# Minibinder design against a Massilia head-tail connector protein

Target, the head-tail connector protein from Massilia: MTTRLIAPPVGMAVSLSAARTAARLNGSDFDAELEIDILAITEDAEFEMQRAIITRSYLATLDRFEQRIRLAPSPLQSVTSIRYLDSDGVERTVPKEDYFVNSVATPGWVEPAIGKQWPAALLRTGAVNVEFISGYGANDGSTPAPIKKYLLAKIKEAYAPAGTATSPHLVRLLDPFKVYS

Starting binder: NRAEVRQYGERLRVRARLAREVYGAVEVTRASGDRENLARSEDLYGRTMEVFARVYEKYLEAAR

The predicted pose of the binder on its target:
């Protein structure tokens, strides 16, 4: 299963102002580079936790249906669509009433509704595509405080003078949020 | 300088992950015909790679 963003990130998990302070940068001269650093450090933390912080739409691509399709990153908000190539190579959409979404589980998942089965799909790479939405909210105000603290500390370390000691314990701020699979 | 090599190497690693994620968005938006998000994804990918290249040069200088 391969999962990709449907669109580029729109918001950031920490504000540019907070990141400038953590990086000890004056003014906006480094904003273009700092924005990329925020996104990169955030993506690395999201990968570590298997979470999306800022709400985003994803496309999970599978070669075939699985009985229960687990969807990362968490928290799963909703499943937008499940599309597949049928045995004739025609793209079909699974009706929403034919599957059950568990968005309270961590990770969230989707499976056939009671009395239903996944349809027959073409035996081909990428025959099944699940579009879904995950995240905590639209902006840095939705970022959980321990995650925000971690991100700002990592930004501080990235901009610290070379040879500055790093803290191997910072990643433990993420421990309560890690999703194990 | 080994401390600098480690610092720049970590910066390269996290940027490489971001680049893969954003390139995935380029592929999806191209396939879907979403012209606006394709342009946004390609712009972000370009900016990500530009920053990556600058950090990579510093990494090579530190590794001398």
């Amino acid at each position: 299963m391969t999962t990709r963003l449907i669109a580029p990130p729109v918001g950031m998990a920490v504000s540019l102002s907070a990141a400038r302070t953590a990086a000890r940068l004056n003014g906006s001269d480094f904003d273009a580079e700092l924005e990329i650093d925020i996104l990169a450090i955030t993506e690395d933390a999201e990968f570590e936790m298997q979470r999306a912080i800022i709400t985003r739409s994803y496309l999970a691509t599978l070669d075939r249906f699985e009985q229960r399709i687990r969807l990362a990153p968490s928290p799963l908000q909703s499943v937008t669509s499940i599309r597949y190539l049928d045995s004739d190579g025609v793209e079909r959409t699974v009706p929403k009433e034919d599957y059950f979404v568990n968005s309270v589980a961590t990770p969230g998942w989707v499976e056939p509704a009671i009395g239903k089965q996944w349809p027959a799909a073409l035996l081909r790479t990428g025959a099944v595509n699940v579009e879904f939405i995950s995240g905590y909210g639209a902006n840095d105000g939705s970022t959980p405080a321990p995650i925000k603290k971690y991100l700002l500390a990592k930004i501080k370390e990235a901009y610290a003078p070379a040879g500055t000691a790093t803290s191997p314990h910072l990643v433990r701020l993420l421990d309560p949020f890690k999703v194990y699979s | 300088n080994r401390a600098e090599v480690r610092q720049y190497g970590e910066r390269l690693r996290v940027r490489a992950r971001l680049a893969r994620e954003v390139y995935g968005a380029v592929e999806v938006t191209r396939a879907s015909g979403d012209r606006e998000n394709l342009a946004r994804s390609e712009d972000l990918y370009g900016r990500t790679m530009e920053v990556f290249a600058r950090v990579y040069e510093k990494y090579l200088e530190a590794a001398r």

All structures and effects on binding here are computational predictions, not measurements.

## 1. R13->N and G24->F

In binder helix 1, R13 forms a salt bridge with target D44, and G24 grazes target R4 and L5. With both replacements, predicted binding goes down. F24 rests against R4, but N13 finds no steady partner. The lost bridge may outweigh the added ring, though neither replacement is tested alone.

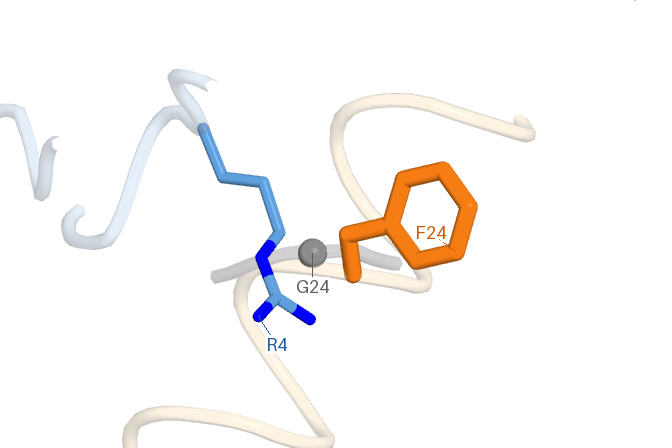
G24->F beside target R4, with the old residue gray, the new one orange and the target blue. Only one of the repeated predictions is pictured each time, with dashes for its possible hydrogen bonds; the text goes by what most predictions agree on, which may be fewer bonds.

## 2. R40->Q

R40, in binder helix 2, lies against target P8. Carrying R40->Q, the binder is predicted to interact far more weakly than the current lead, still the starting design. No reliable pose emerges. Glutamine may be too short to cover this proline-rich loop.

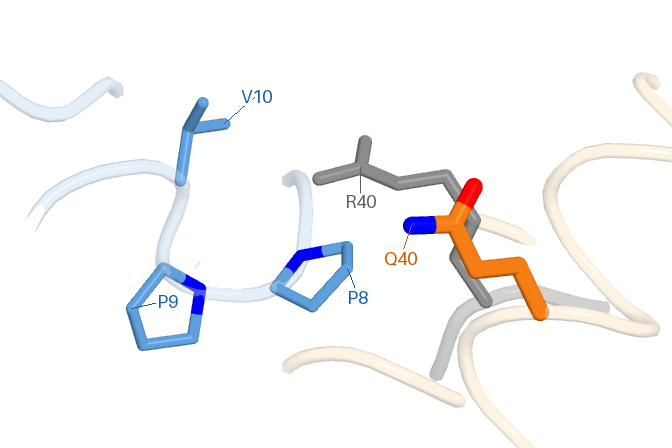
R40->Q overlaid on the earlier pose, with target P8, P9 and V10.

## 3. V28->A

Binder V28, in helix 1, touches target R4 and I6. The read on V28->A: probably no real difference in affinity. Alanine keeps I6 and loses R4, suggesting that valine's extra bulk contributes little. The lead stays.

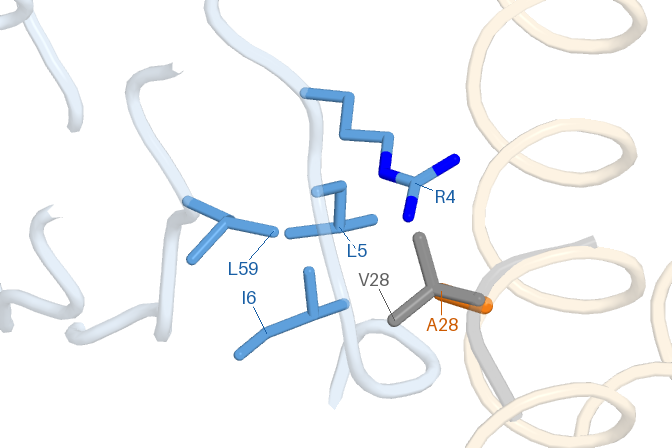
V28->A with target R4, L5, I6 and L59.

## 4. Q7->E and A25->E

In binder helix 1, Q7 hydrogen-bonds to the target backbone at E157, A158 and A160, while A25 skims target L5, A7 and P8. If both become glutamate, predicted binding falls steeply and the pose is uncertain. Charged glutamate cannot donate hydrogen bonds as glutamine does, and may also fit poorly at the largely nonpolar site around position 25. Either could be responsible.

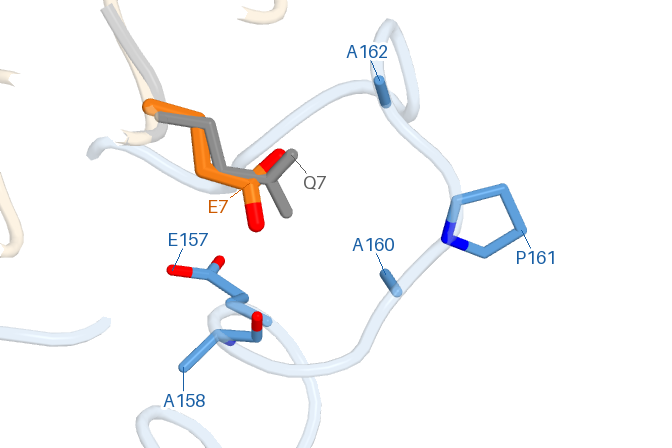
Q7->E overlaid on the earlier pose, with target E157, A158 and A160 to A162.

## 5. E21->Q and V28->Y

Binder E21, in helix 1, touches target L5 and the like-charged E43; binder V28 meets target R4 and I6. Carrying both replacements, the binder forms a stronger predicted interaction and becomes the current lead. Q21 stays against E43 without the repulsion. Y28 contacts I6, reaches target L59 and hydrogen-bonds to target R83. Both changes plausibly help, but their shares cannot be separated.

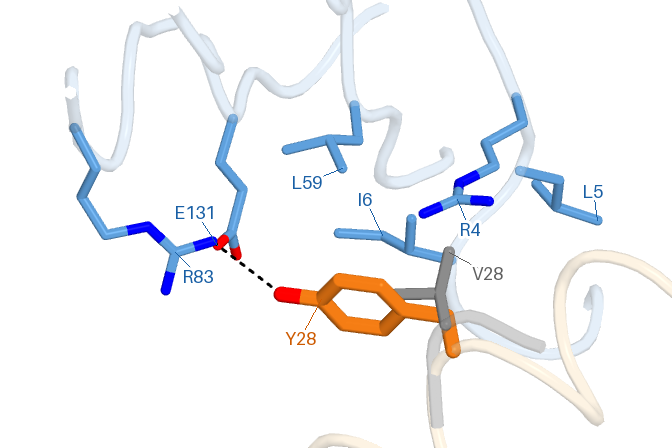
V28->Y with target R4, L5, I6, L59, R83 and E131.

## 6. R13->K and R17->K

Both binder arginines pair with target D44 from helix 1, and R17 also lies along target E43 and F47. The read on two lysines: probably a loss in affinity. K17 keeps only the salt bridge, and K13 has no lasting contact. Charge alone seems insufficient; arginine's reach and broad, flat tip may matter.

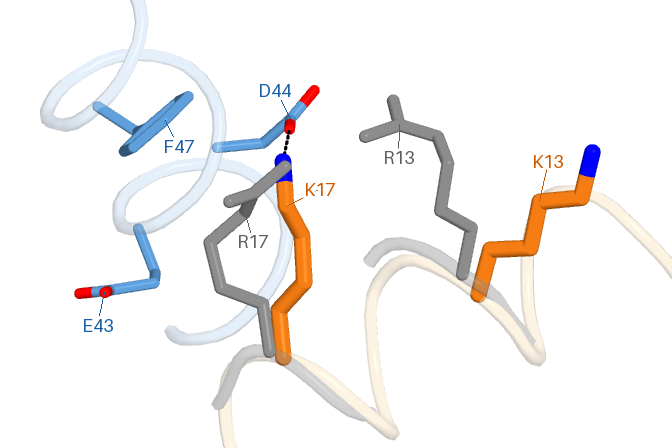
R13->K and R17->K with target E43, D44 and F47.

## 7. T29->D

Binder T29, in helix 1, just brushes target I6. If it becomes aspartate, predicted binding drops. D29 remains marginal, while binder A25, N37 and L44 lose contacts with the target's A7 to P9 loop. A charge beside this nonpolar stretch may unsettle the fit.

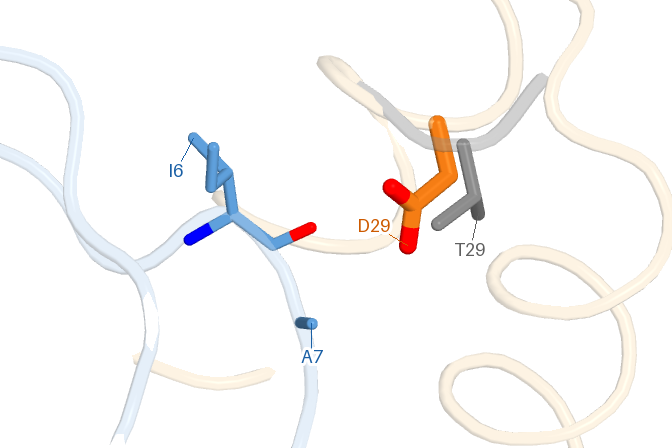
T29->D with target I6 and A7.

## 8. A3->P

Binder A3 sits near the start of helix 1, hardly touching target G163. Carrying A3->P, the binder roughly matches the current lead in predicted strength and is not kept. P3 rests on G163, apparently to little benefit. Proline is often tolerated in a helix's first turn.

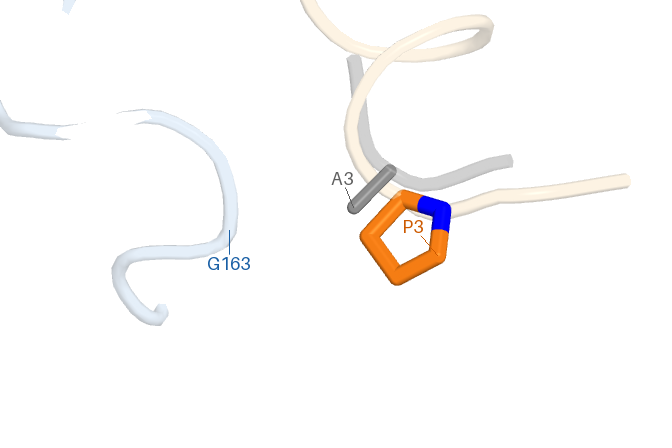
A3->P with target G163.

## 9. E4->P

Binder E4, also early in helix 1, leans on target A162. The read on E4->P: probably no real change in affinity, so E4 stays. Proline keeps the contact, which suggests the charge is dispensable.

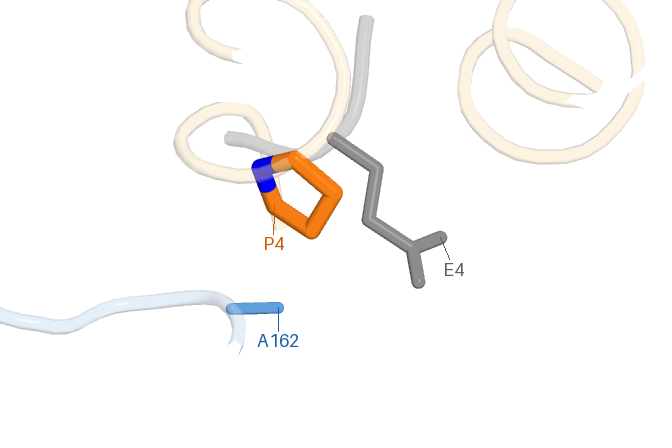
E4->P with target A162.

## 10. V14->M and Q21->Y

In binder helix 1, V14 sits against target A40 and D44, and Q21 against target E43. If both are replaced, predicted binding declines. M14 shifts to target I41. Y21 touches target L5 and E43 and hydrogen-bonds to target Y58, while binder A25 loses target A7. The larger side chains may disturb the helix's seating despite their new contacts.

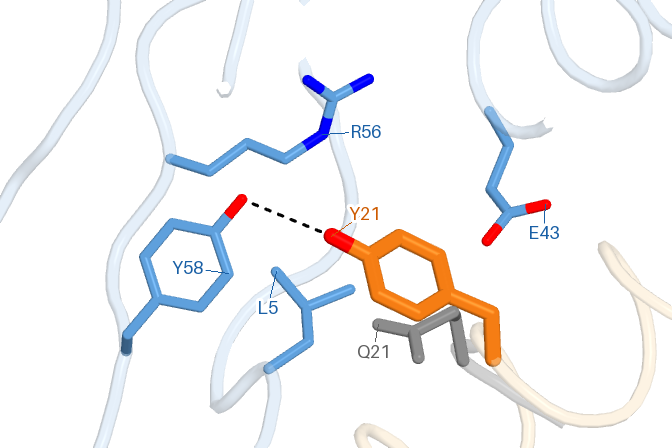
Q21->Y with target L5, E43, R56 and Y58.

## 11. T48->I

Binder T48, in helix 2, makes glancing contact with target I36. Carrying T48->I, the binder is predicted to bind about as well as the current lead, which stays. I48 settles against I36, but this nonpolar contact seems to add little.

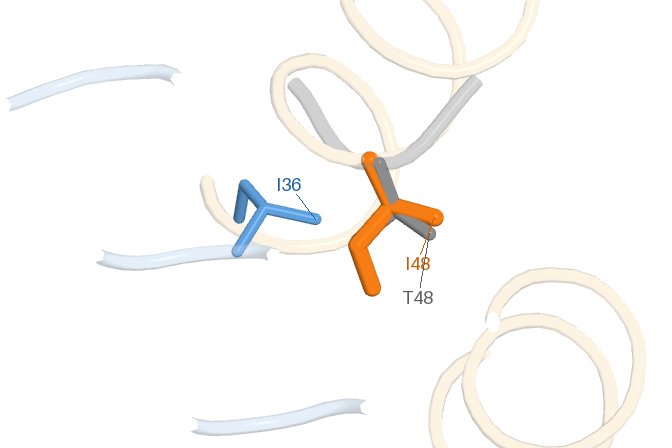
T48->I with target I36.

## 12. L44->N and R54->K

In binder helix 2, L44 covers target P9 and L39, and R54 scarcely reaches target E33. The read on this pair: probably a large loss in affinity, with no dependable pose. Putting polar asparagine on a hydrophobic patch is the likelier cause, although R54->K cannot be excluded.

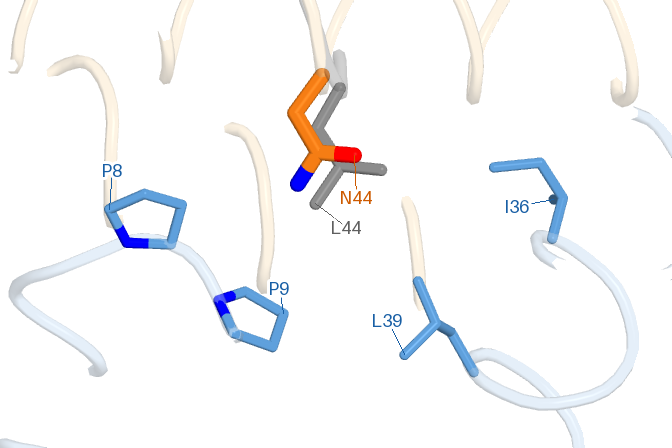
L44->N overlaid on the earlier pose, with target P8, P9, I36 and L39.

## 13. S41->L

Binder S41, in helix 2, lightly touches target P8. If it becomes leucine, predicted binding falls sharply. L41 presses on P8, but binder A25, N37 and L44 lose their contacts with target A7, P8 and P9, respectively. The bulkier side chain probably pushes the loop away.

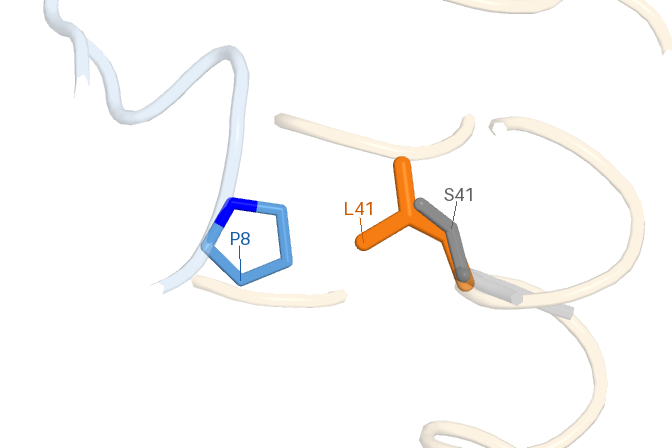
S41->L with target P8.

## 14. Q7->M and T29->K

In the current lead, Q7 hydrogen-bonds to the backbone of target A160, and T29 grazes target I6. Carrying both replacements, the binder has a much weaker predicted interaction and no trustworthy pose. Methionine lacks glutamine's hydrogen-bonding amide, while lysine again puts a charge at position 29. Either or both may be costly.

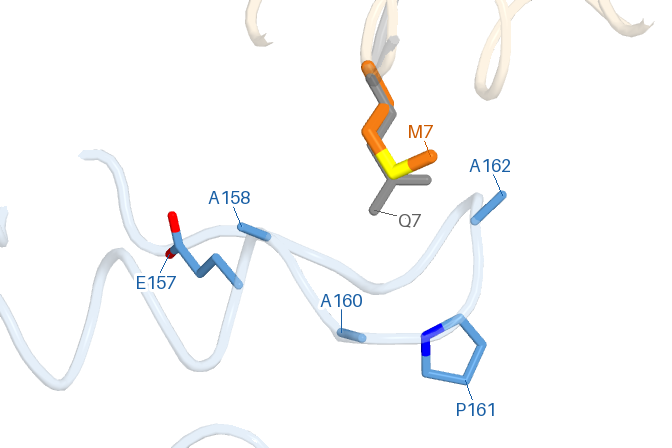
Q7->M overlaid on the earlier pose, with target E157, A158 and A160 to A162.

## 15. A25->T

Binder A25 shares a backbone hydrogen bond with target L5 and touches target I6 and A7. The read on A25->T: probably a gain in affinity, making this the current lead. T25 hydrogen-bonds to the L5 backbone and contacts L5 through P8, and binder E10 gains a salt bridge with target K154. A small, uncharged branch likely fills this site better.

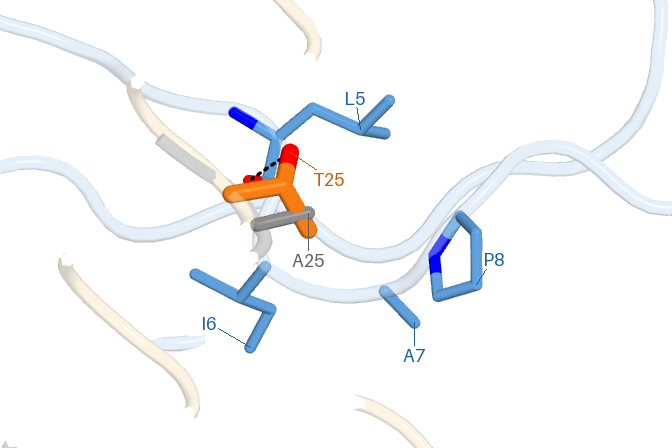
A25->T with target L5, I6, A7 and P8.

## 16. R15->I

Binder R15, in helix 1, forms salt bridges with target E33 and D37 and lies against target I36. If it becomes isoleucine, predicted binding goes up, and the variant takes the lead. I15 keeps only I36, which binder T48 now contacts too. Binder G24 gains a backbone hydrogen bond to target R4, while T25's hydrogen bond and E10's salt bridge disappear. Nonpolar cover for I36 may be worth more than R15's bridges, perhaps because binder R11 also pairs with those acids.

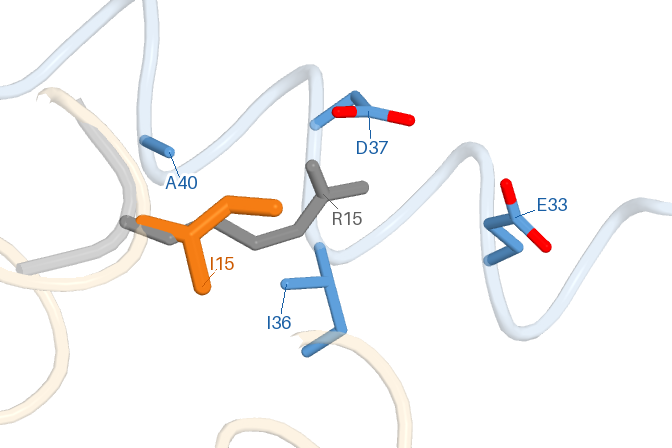
R15->I with target E33, I36, D37 and A40.

## 17. V55->I

Binder V55, in helix 2, is only just in reach of target E33. Carrying V55->I, the binder is about level with the current lead in predicted strength and is not kept. I55 is equally peripheral, so the added carbon probably has nothing to engage.

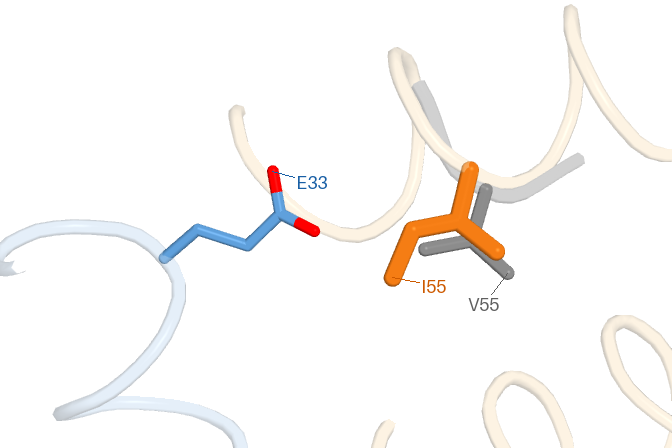
V55->I with target E33.

## What the target wants

The best design carries R15->I, E21->Q, A25->T and V28->Y, has a confident modelled interface, and is predicted to bind far better than the start.

Final binder: NRAEVRQYGERLRVIARLARQVYGTVEYTRASGDRENLARSEDLYGRTMEVFARVYEKYLEAAR

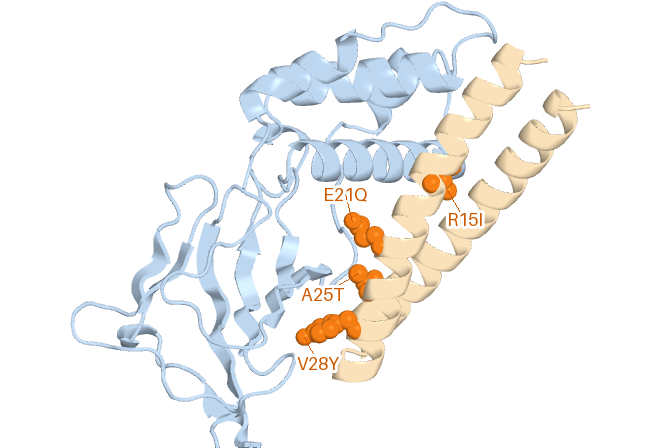
The final complex, with the target pale blue, the binder pale orange and the changed side chains as orange spheres.

Along the target helix from E33 to F47, the predictions favor binder arginines at 11, 13 and 17 facing the acids, and nonpolar V14, I15, L18 and L44 covering target I36, L39 and A40. Neutral Q21 appears to suit target E43, and Q7 supplies an amide to the target backbone around A160. Against the target's R4 to P9 stretch, they favor threonine at 25, a long arginine at 40 and a small residue at 41, with Y28 extending to target L59. Support for positions 7, 13, 14, 17, 21, 28 and 44 comes from paired replacements, and for 11 and 18 from contacts alone.

The predictions disfavor bulk at binder position 41, glutamine at 40 and aspartate at 29. Less certainly, they disfavor charge at 25, a polar residue at 44, and giving up Q7 or the arginines facing target D44. The replacements tried at 3, 4, 48 and 55 make little predicted difference.